Mutating an antibody Fv against a MerR family regulator

The target is a MerR family transcriptional regulator from Hyphomicrobiales, possibly a single domain of it: MPTYAERCFSVEEAASLAGLRRGNLDVIIHRLKDGAECLFAGKRGGRRWFSIKDITVLAVARELERSGMVLLTAVAAAFEHLQQPPDPDAILIVPVGTVSTRSGRIIADRDVARLLVEKSQTLIPIGAIAGRVTEACAEMYKNAA

The starting Fv, with VH and VL each numbered sequentially: VH: EVQLVESGGGLVQPGGSLRLSCAASGFYLILSEVSWVRQAPGKGLEWVSVINLFDNTQYADSVKGRFTISRHNSKNTLYLQMNSLRAEDTAVYYCARLNNGLNVWGQGTTVTVSS VL: DIVMTQSPSFLSASVGDRVTITCRASQGVSSDDLAWYQQKPGKAPKLLIYAADDLQSGVPSRFSGSGSGTEFTLTISSLQPEDFATYYCQQNDESTPITFGQGTKLEIK

Here is the predicted structure of the unmutated complex.
Amino acid sequence: MPTYAERCFSVEEAASLAGLRRGNLDVIIHRLKDGAECLFAGKRGGRRWFSIKDITVLAVARELERSGMVLLTAVAAAFEHLQQPPDPDAILIVPVGTVSTRSGRIIADRDVARLLVEKSQTLIPIGAIAGRVTEACAEMYKNAA
Amino acid sequence: EVQLVESGGGLVQPGGSLRLSCAASGFYLILSEVSWVRQAPGKGLEWVSVINLFDNTQYADSVKGRFTISRHNSKNTLYLQMNSLRAEDTAVYYCARLNNGLNVWGQGTTVTVSS
Amino acid sequence: DIVMTQSPSFLSASVGDRVTITCRASQGVSSDDLAWYQQKPGKAPKLLIYAADDLQSGVPSRFSGSGSGTEFTLTISSLQPEDFATYYCQQNDESTPITFGQGTKLEIK
Repeated sequence: MPTYAERCFSVEEAASLAGLRRGNLDVIIHRLKDGAECLFAGKRGGRRWFSIKDITVLAVARELERSGMVLLTAVAAAFEHLQQPPDPDAILIVPVGTVSTRSGRIIADRDVARLLVEKSQTLIPIGAIAGRVTEACAEMYKNAA
Repeated sequence: EVQLVESGGGLVQPGGSLRLSCAASGFYLILSEVSWVRQAPGKGLEWVSVINLFDNTQYADSVKGRFTISRHNSKNTLYLQMNSLRAEDTAVYYCARLNNGLNVWGQGTTVTVSS
Repeated sequence: DIVMTQSPSFLSASVGDRVTITCRASQGVSSDDLAWYQQKPGKAPKLLIYAADDLQSGVPSRFSGSGSGTEFTLTISSLQPEDFATYYCQQNDESTPITFGQGTKLEIK
């Protein structure tokens, strides 16, 4: 089993595990240019490699983008909260529909019912997504042996 | 840890120029919205400029046309080029990350514009 | 530009007091765009409250924010010795320049 930050998945595997089309992942990498290695994939032997952390950031960013967030902003918000594995019950709360950087905050899923809902917010099950990504990565790693 | 460190302040004559630097660590400027905020001696906070993830910039009217915000993403460093300096530009200059408010601040660098 | 006006500009209070500082905007401001800062002499400002009522990580629970539209408040429920500082409100409406209130200096009575 690789560690959370160990980069051992190919770009094709990372796209599949994050639920992205390969072309969309290529666009993200291109947009980040000099920053791509710091955020996601580093090159090793002429290839880019991705960690469970990198793939989880991409998976959460995809969900944020589907909720209406601009892709680069979604990547920034996901990155802020996924430098360590989240708790399995973690929910990310993000304000709806702005271009300014608002990475939101984390609450436990048991606390959702107690929110004072005065504004539209996106709720992303960041803990559940991270769990699913980790499980899928473990299965793919095991089959490659 | 998340940190911002300003440098490049000093004494300069009216009409002169100065470039401030702000080095970021623990996070990446390519994924950040960052501002310069200044504070004249004994006065309140005054926003100066901002650059967002898309390199869109905004400036306070008091500095527009004289100051330029920029960043170098691979060096993880924010800059403020200050031209045509005036006595009223004398202040401590902070860089600050905007994310759920201005949530990370540097310690500031002092600019003094005086004959 | 949106002018942010704080009241009072100066406040004298004792440890244990409940303190309220008001920030009024010259036009409506989304609660998402309203923040409060604390600054001690010779130090950089510190974020206390964002989105009008969300407490920043590491800020004591005695601090709270409320308000909407043109009027926002910062409340300290039981003043502590370390709370004597200057407080600023700030708006960040994406269509206008960022502006700060003029500050409220909170001193020992």

Every structure here is computed, and every change in binding comes from a model's assessment of the interface, with nothing measured.

Variant 1. VH Leu31Asp + VL Glu94Leu. VH Leu31 rests against the target's Leu39, Ala76 and Phe79, while VL Glu94 only grazes target Val99. Predicted affinity falls sharply, and the model cannot place the Fv reliably. Burying a carboxylate among hydrophobic side chains is costly, which makes Asp31 the likelier cause, though the two mutations are not tested apart.

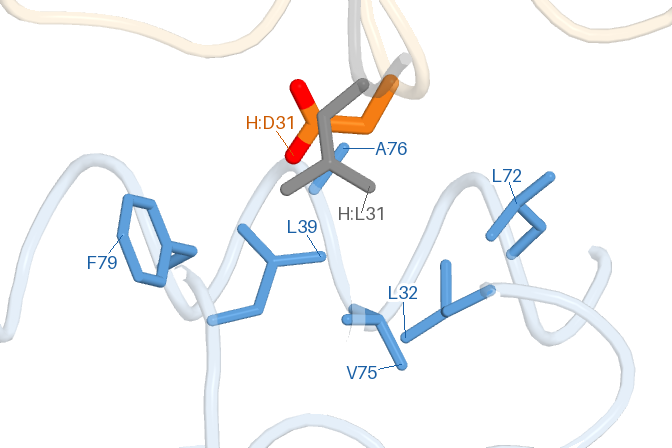
VH Leu31Asp on the parent's pose near target Leu39, Ala76 and Phe79, with the old side chain gray, the new one orange and target residues blue. These views use one predicted model apiece and draw its polar contacts as dashes; the text follows the consensus of the predictions, so the two can differ.

Variant 2. VH Asn100Leu + VL Asp33Thr. VH Asn100 hydrogen bonds to the backbone of target Gly104, and VL Asp33 forms a salt bridge with target Arg102. The calculation strongly disfavors the pair and finds no dependable binding mode. Leucine's side chain cannot hydrogen bond and threonine has no charge, so two polar links to one target loop probably go at once.

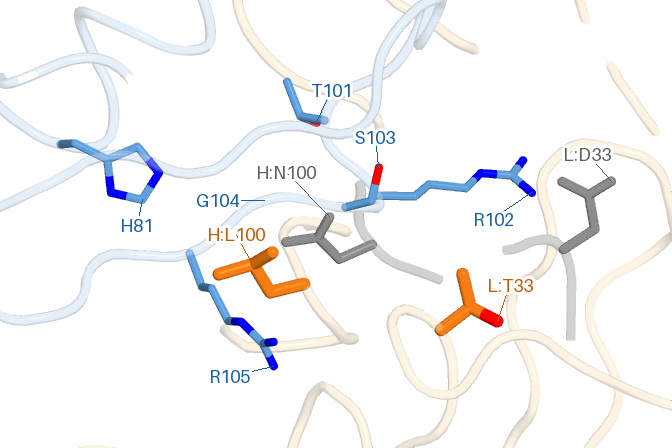
VH Asn100Leu + VL Asp33Thr beside target Arg102, Ser103 and Gly104.

Variant 3. VH Tyr28Arg + VL Asp54Phe. The VH tyrosine lies against target Cys38, Leu39 and Phe79, and the VL aspartate pairs with target Arg105. This variant ranks far lower, with an uncertain placement. Arginine seems a poor substitute for an aromatic ring on such a nonpolar surface, although the VL mutation may contribute too.

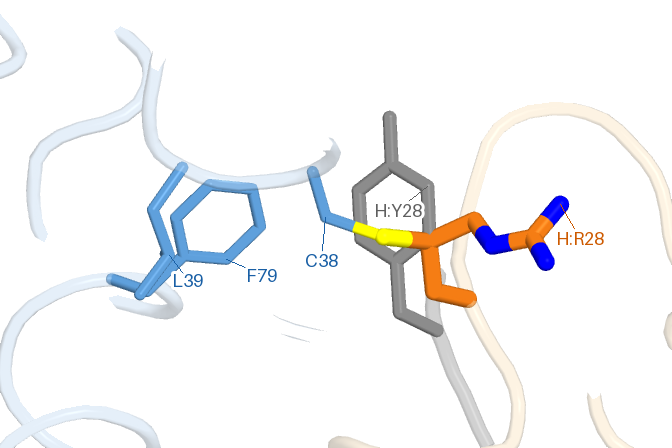
VH Tyr28Arg next to target Cys38, Leu39 and Phe79.

Variant 4. VH Tyr28Asn + VH Asn100Tyr. These replace the ring that meets target Phe79 and the amide that bonds to target Gly104. Predicted affinity drops steeply, and no trustworthy complex emerges. Asparagine is probably too small and polar to cover the hydrophobic patch, while tyrosine may be too bulky to sit so near the target's backbone.

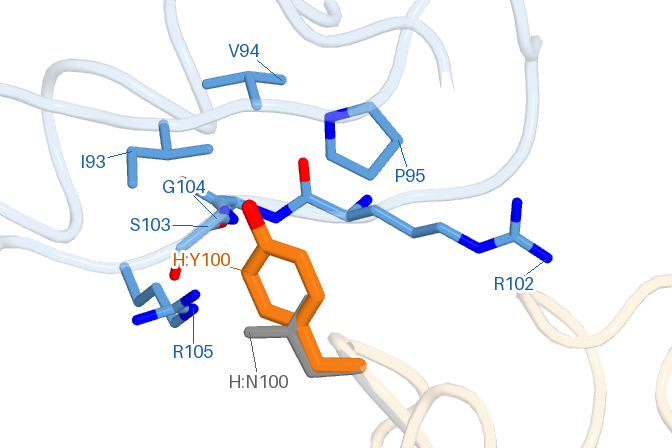
VH Asn100Tyr laid onto the parent's pose, near target Pro95, Gly104 and Arg105.

Variant 5. VH Leu31Ala + VH Leu98Gln + VH Asn100Gln. Leu31 sits in the target's hydrophobic patch, Leu98 brushes target Thr101, and Asn100 bonds to target Gly104. The trio is heavily disfavored, and the model settles on no clear arrangement. Alanine would leave much of the leucine's space empty. Glutamine at 100 keeps the amide, but its extra carbon may put that group out of position.

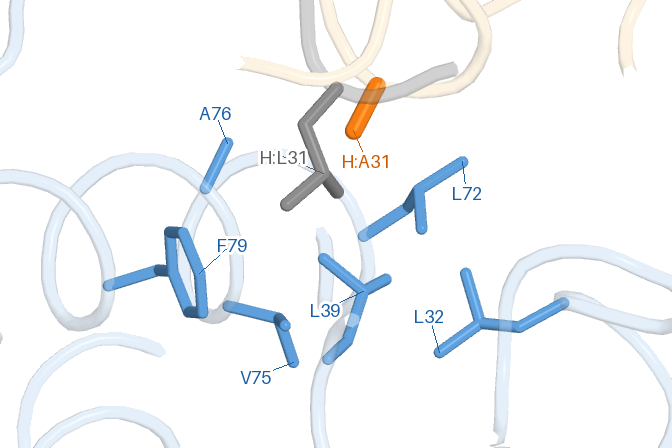
VH Leu31Ala laid onto the parent's pose, facing target Leu39, Ala76 and Phe79.

Variant 6. VH Leu31Ile + VH Arg97Lys. The leucine touches target Leu39, Ala76 and Phe79, and the arginine forms a salt bridge with target Glu80. The variant ranks lower. Both new residues keep those partners, but VH Tyr28 loses target Leu39 and VL Asp32 stops resting against target Lys119, with some new contacts appearing elsewhere. Side-chain shape may therefore matter even when hydrophobicity and charge are preserved.

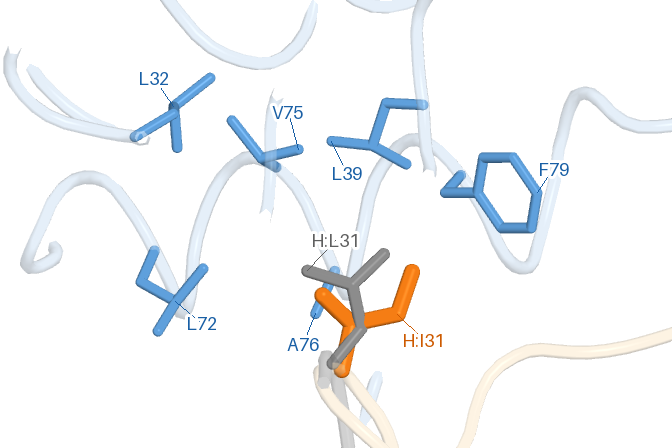
VH Leu31Ile among target Leu39, Ala76 and Phe79.

Variant 7. VH Leu53Gln + VH Asn100Gly. Leu53 leans on target Leu72, and Asn100 supplies the bond to target Gly104. Predicted affinity falls a long way, leaving no credible docked structure. Glutamine makes a nonpolar contact polar, and glycine removes a side chain altogether. Larger and smaller replacements for Asn100 have now fared equally badly, suggesting a specific need for asparagine, though each came with other mutations.

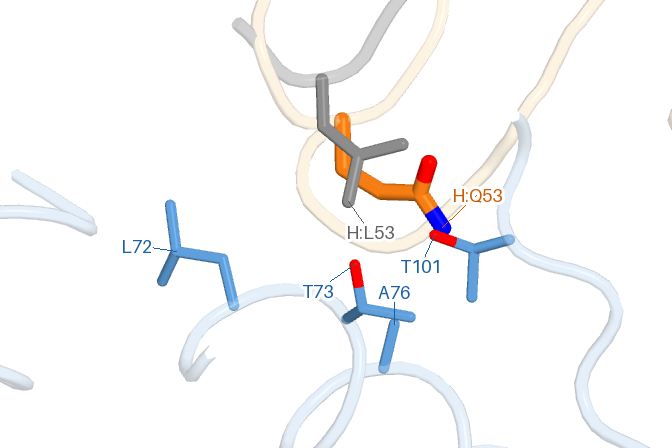
VH Leu53Gln beside target Leu72, Ala76 and Thr101.

Variant 8. VH Leu98Ser + VL Asp32Arg. VH Leu98 has only a glancing contact with target Thr101, whereas VL Asp32 lies against target Lys119 and pairs with its charge. The calculation disfavors this variant. Ser98 remains marginal, and Arg32 hydrogen bonds to the backbone of target Val96 and, through its own backbone, to target Arg102. VL Asp53 takes over the Lys119 salt bridge. A positive charge between a target lysine and arginine may cost more than these bonds return.

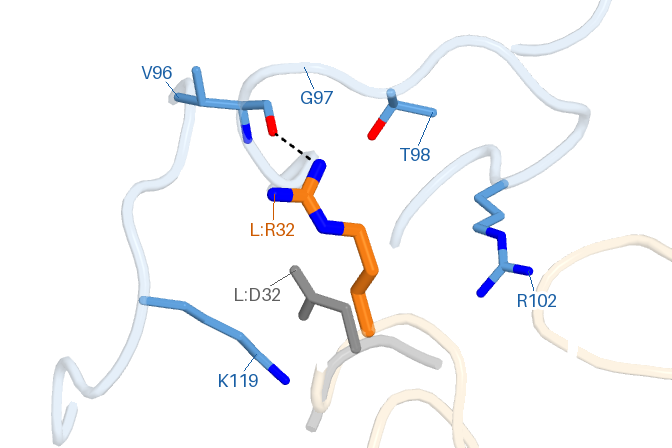
VL Asp32Arg near target Val96, Arg102 and Lys119.

Variant 9. VH Asn99Leu + VL Asp33Tyr + VL Asn92Phe. VH Asn99 hydrogen bonds to target Ser103, VL Asp33 pairs with target Arg102, and VL Asn92 just reaches that arginine. Predicted affinity rises, and this becomes the parent sequence. The Fv shifts, with Leu99 against target Glu80 and Tyr33 against target Ser103. Phe92 lies along Arg102 and bonds to it through its backbone, while VH Leu98 closes in and VH Glu33 supplies a new salt bridge. Enclosing the arginine while still matching its charge plausibly explains the gain, which belongs to the three mutations together.

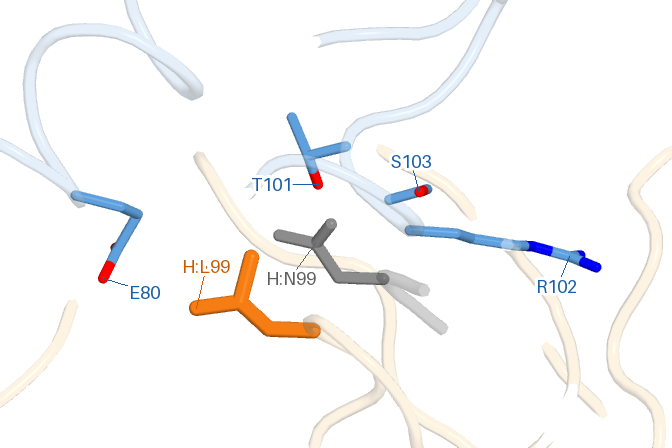
VH Asn99Leu with target Glu80, Arg102 and Ser103.

Variant 10. VH Leu31Glu + VL Phe92Tyr. VH Leu31 still contacts target Leu39, Ala76 and Phe79, and VL Phe92 flanks target Arg102. The result ranks far below the parent sequence, with no reliable pose. An added hydroxyl is the smaller chemical change, so suspicion falls mainly on the glutamate, which brings charge into the hydrophobic patch as aspartate did in variant 1.

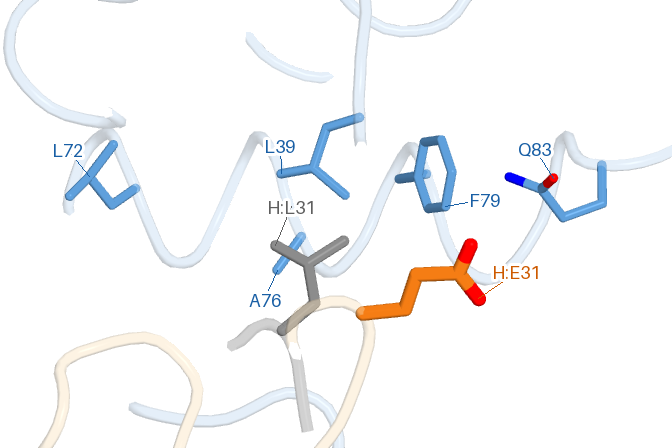
VH Leu31Glu facing target Leu39, Ala76 and Phe79.

Variant 11. VH Phe54Glu + VL Asp54Gln. The VH phenylalanine covers target Val70 and Leu72, and the VL aspartate forms a salt bridge with target Arg105. The calculation favors the pair, and both mutations join the parent sequence. Glu54 keeps the Leu72 contact, Gln54 only skims Arg105, and neighboring VL Asp53 also loses its salt bridge to that arginine. These contacts do not explain the gain, but they suggest that neither the ring nor the Arg105 pairing is essential.

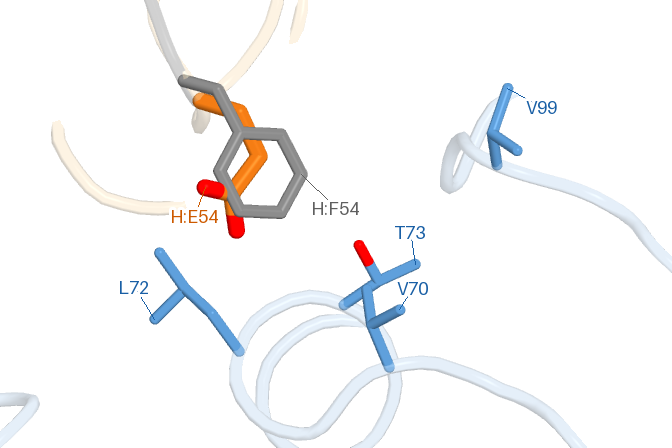
VH Phe54Glu beside target Val70 and Leu72.

Variant 12. VH Ser32Tyr + VL Ser31Tyr. The VH serine sits at the fringe of target Glu80, and the VL serine hydrogen bonds to target Glu118 through both side chain and backbone. Predicted affinity falls markedly. VH Tyr32 does contact and bond to Glu80, but VL Tyr31 hardly meets Glu118 or Lys119. VL Asp32 and VL Glu94 lose their bonds to target Gln121 and Thr98, and VH Glu54 leaves target Leu72. The larger rings probably disturb a close fit.

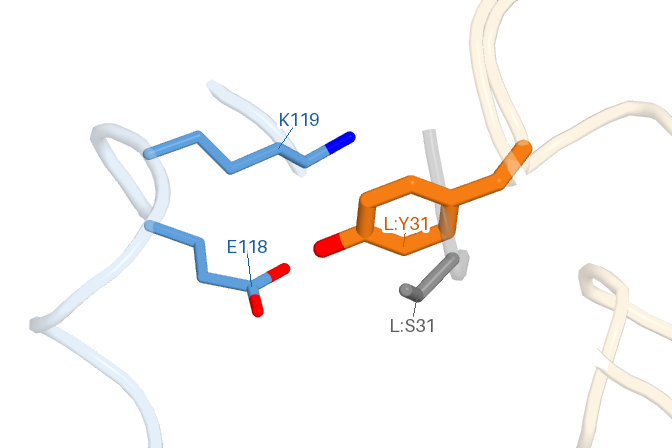
VL Ser31Tyr near target Glu118 and Lys119.

Variant 13. VH Gln58Asp + VL Ala51Asp. VH Gln58 hydrogen bonds to target Arg102, and VL Ala51 lies just within reach of target Arg105. The variant ranks about level with the parent sequence, which stays unchanged. Asp58 has no stable target contact, while Asp51 forms a salt bridge with Arg105 and VH Glu54 gains one with target Arg31. Gains and losses may cancel, or these salt bridges may simply be worth little.

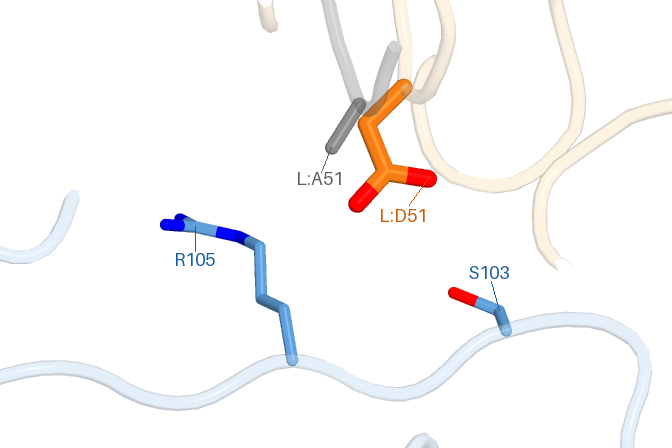
VL Ala51Asp next to target Ser103 and Arg105.

Variant 14. VL Tyr33Ser + VL Phe92Ile. The two rings rest on target Ser103 and Arg102, respectively. This variant is disfavored. Ser33 makes no lasting contact with the target, while Ile92 keeps both the packing and the backbone bond to Arg102. VL Asp32 now touches Ser103 and gives up its bond to target Gln121. Broad aromatic side chains seem to fill the space around this loop better than smaller ones.

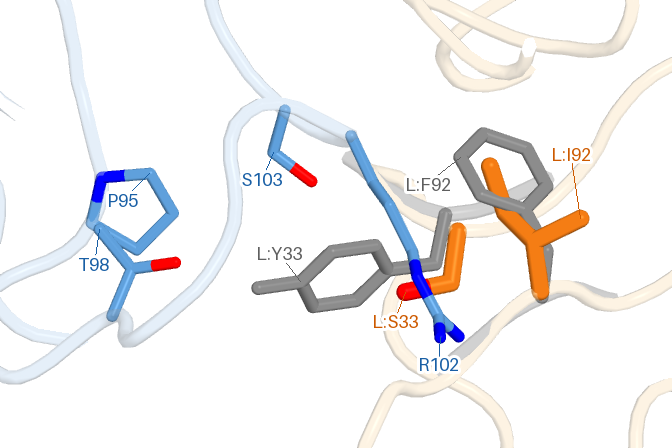
VL Tyr33Ser + VL Phe92Ile around target Arg102 and Ser103.

Variant 15. VH Leu98Pro + VH Gly101Leu. In this part of CDR-H3, Leu98 presses against target Arg102 and Gly101 lightly touches it. The calculation ranks the variant much lower. Pro98 loses steady contact, and Leu101 meets target His81. VH Leu99 moves from target Glu80 to Arg102, VH Asn100 loses its backbone bond to Arg102, and VH Leu53 leaves target Leu72. Adding a proline and removing a glycine both restrict the backbone, which probably reshapes the loop.

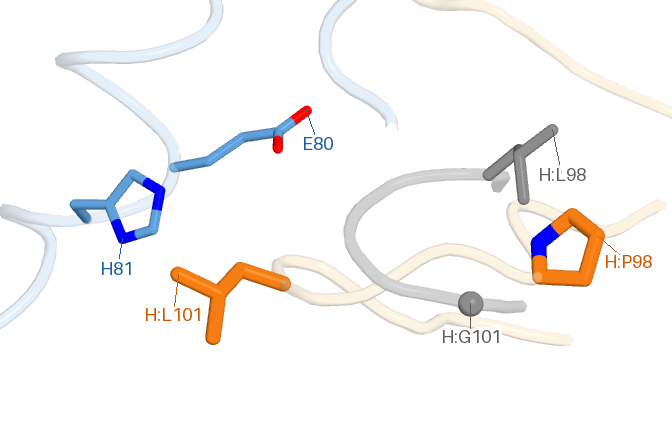
VH Gly101Leu + VH Leu98Pro near target Glu80 and His81, with the parent laid onto the variant's pose.

Variant 16. VL Asp32Leu + VL Phe92Glu. Asp32 touches target Pro95 and bonds to target Gln121, while Phe92 lines target Arg102. Predicted affinity drops substantially. The Fv moves, bringing Leu32 against target Ile93, Ile107 and Leu115 and letting Glu92 form salt bridges with Arg102 and Arg105. Attractive as those contacts look, VH Asn100 loses its bonds to target Arg102 and Gly104, which likely matter more.

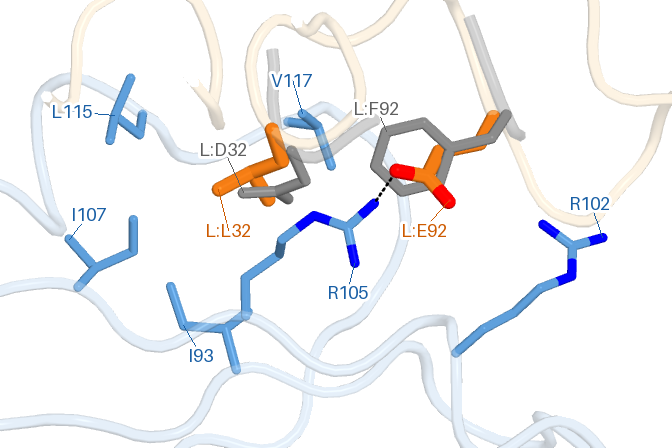
VL Asp32Leu + VL Phe92Glu near target Ile93, Arg102, Arg105, Ile107 and Leu115, with the parent laid onto the variant's pose.

Variant 17. VH Val34Met + VH Leu102Phe. Neither original residue has a steady contact with the target. The variant ranks higher and becomes the parent sequence. The new side chains also stay clear of the target, and VH Glu54 trades target Leu72 for Val70. The contacts offer no real explanation, though larger residues might support CDR-H1 and CDR-H3 from within the Fv.

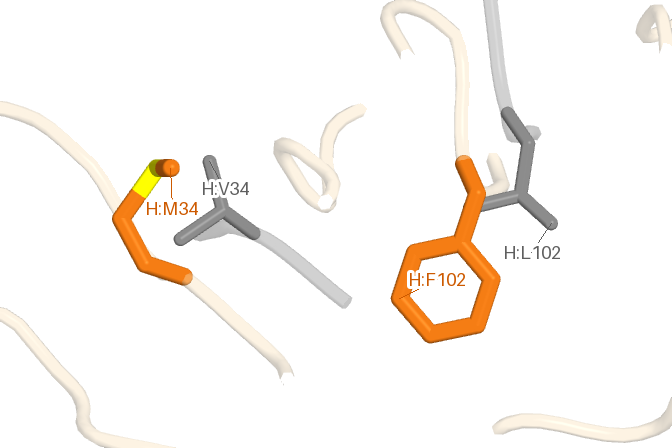
VH Val34Met + VH Leu102Phe, with no target residue close enough to be drawn.

Variant 17 is the best design overall, ranking far above the start with a confidently predicted interface. It carries VH Val34Met + Phe54Glu + Asn99Leu + Leu102Phe and VL Asp33Tyr + Asp54Gln + Asn92Phe.

Its sequence is: VH: EVQLVESGGGLVQPGGSLRLSCAASGFYLILSEMSWVRQAPGKGLEWVSVINLEDNTQYADSVKGRFTISRHNSKNTLYLQMNSLRAEDTAVYYCARLLNGFNVWGQGTTVTVSS VL: DIVMTQSPSFLSASVGDRVTITCRASQGVSSDYLAWYQQKPGKAPKLLIYAADQLQSGVPSRFSGSGSGTEFTLTISSLQPEDFATYYCQQFDESTPITFGQGTKLEIK

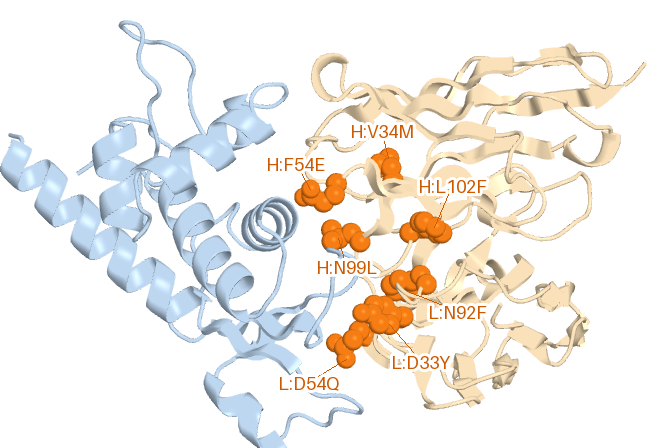
The final complex, with the target pale blue, the Fv pale orange and the side chains that differ from the start as orange spheres.

What does this target want from a binder? Since no mutation is tested alone, the answer rests on patterns. The predictions favor hydrophobic cover for the target's helical patch, with VH Tyr28 and Leu31 against Cys38 and Phe79, and VH Leu53 against Leu72 and Ala76. Nearby, VH Arg97 pairs with target Glu80 and VH Leu99 rests against it.

They also favor enclosing the target loop around Arg102. VL Phe92 and VH Leu98 flank that arginine, VH Glu33 matches its charge, and VL Tyr33 covers target Ser103. VH Asn100 bonds to the loop's backbone, while the small polar VL Ser31 and Asp32 and the longer VL Glu94 bond to target Glu118, Gln121 and Thr98, respectively.

The calculation disfavors variants that put charged or small residues at VH 28 or 31, replace VH Asn100, stiffen CDR-H3, or crowd VH 32 and VL 31 with rings. Extra salt bridges to target Arg105 bring no predicted gain, and new contacts do not appear to compensate for losing the backbone bonds to the Arg102 loop.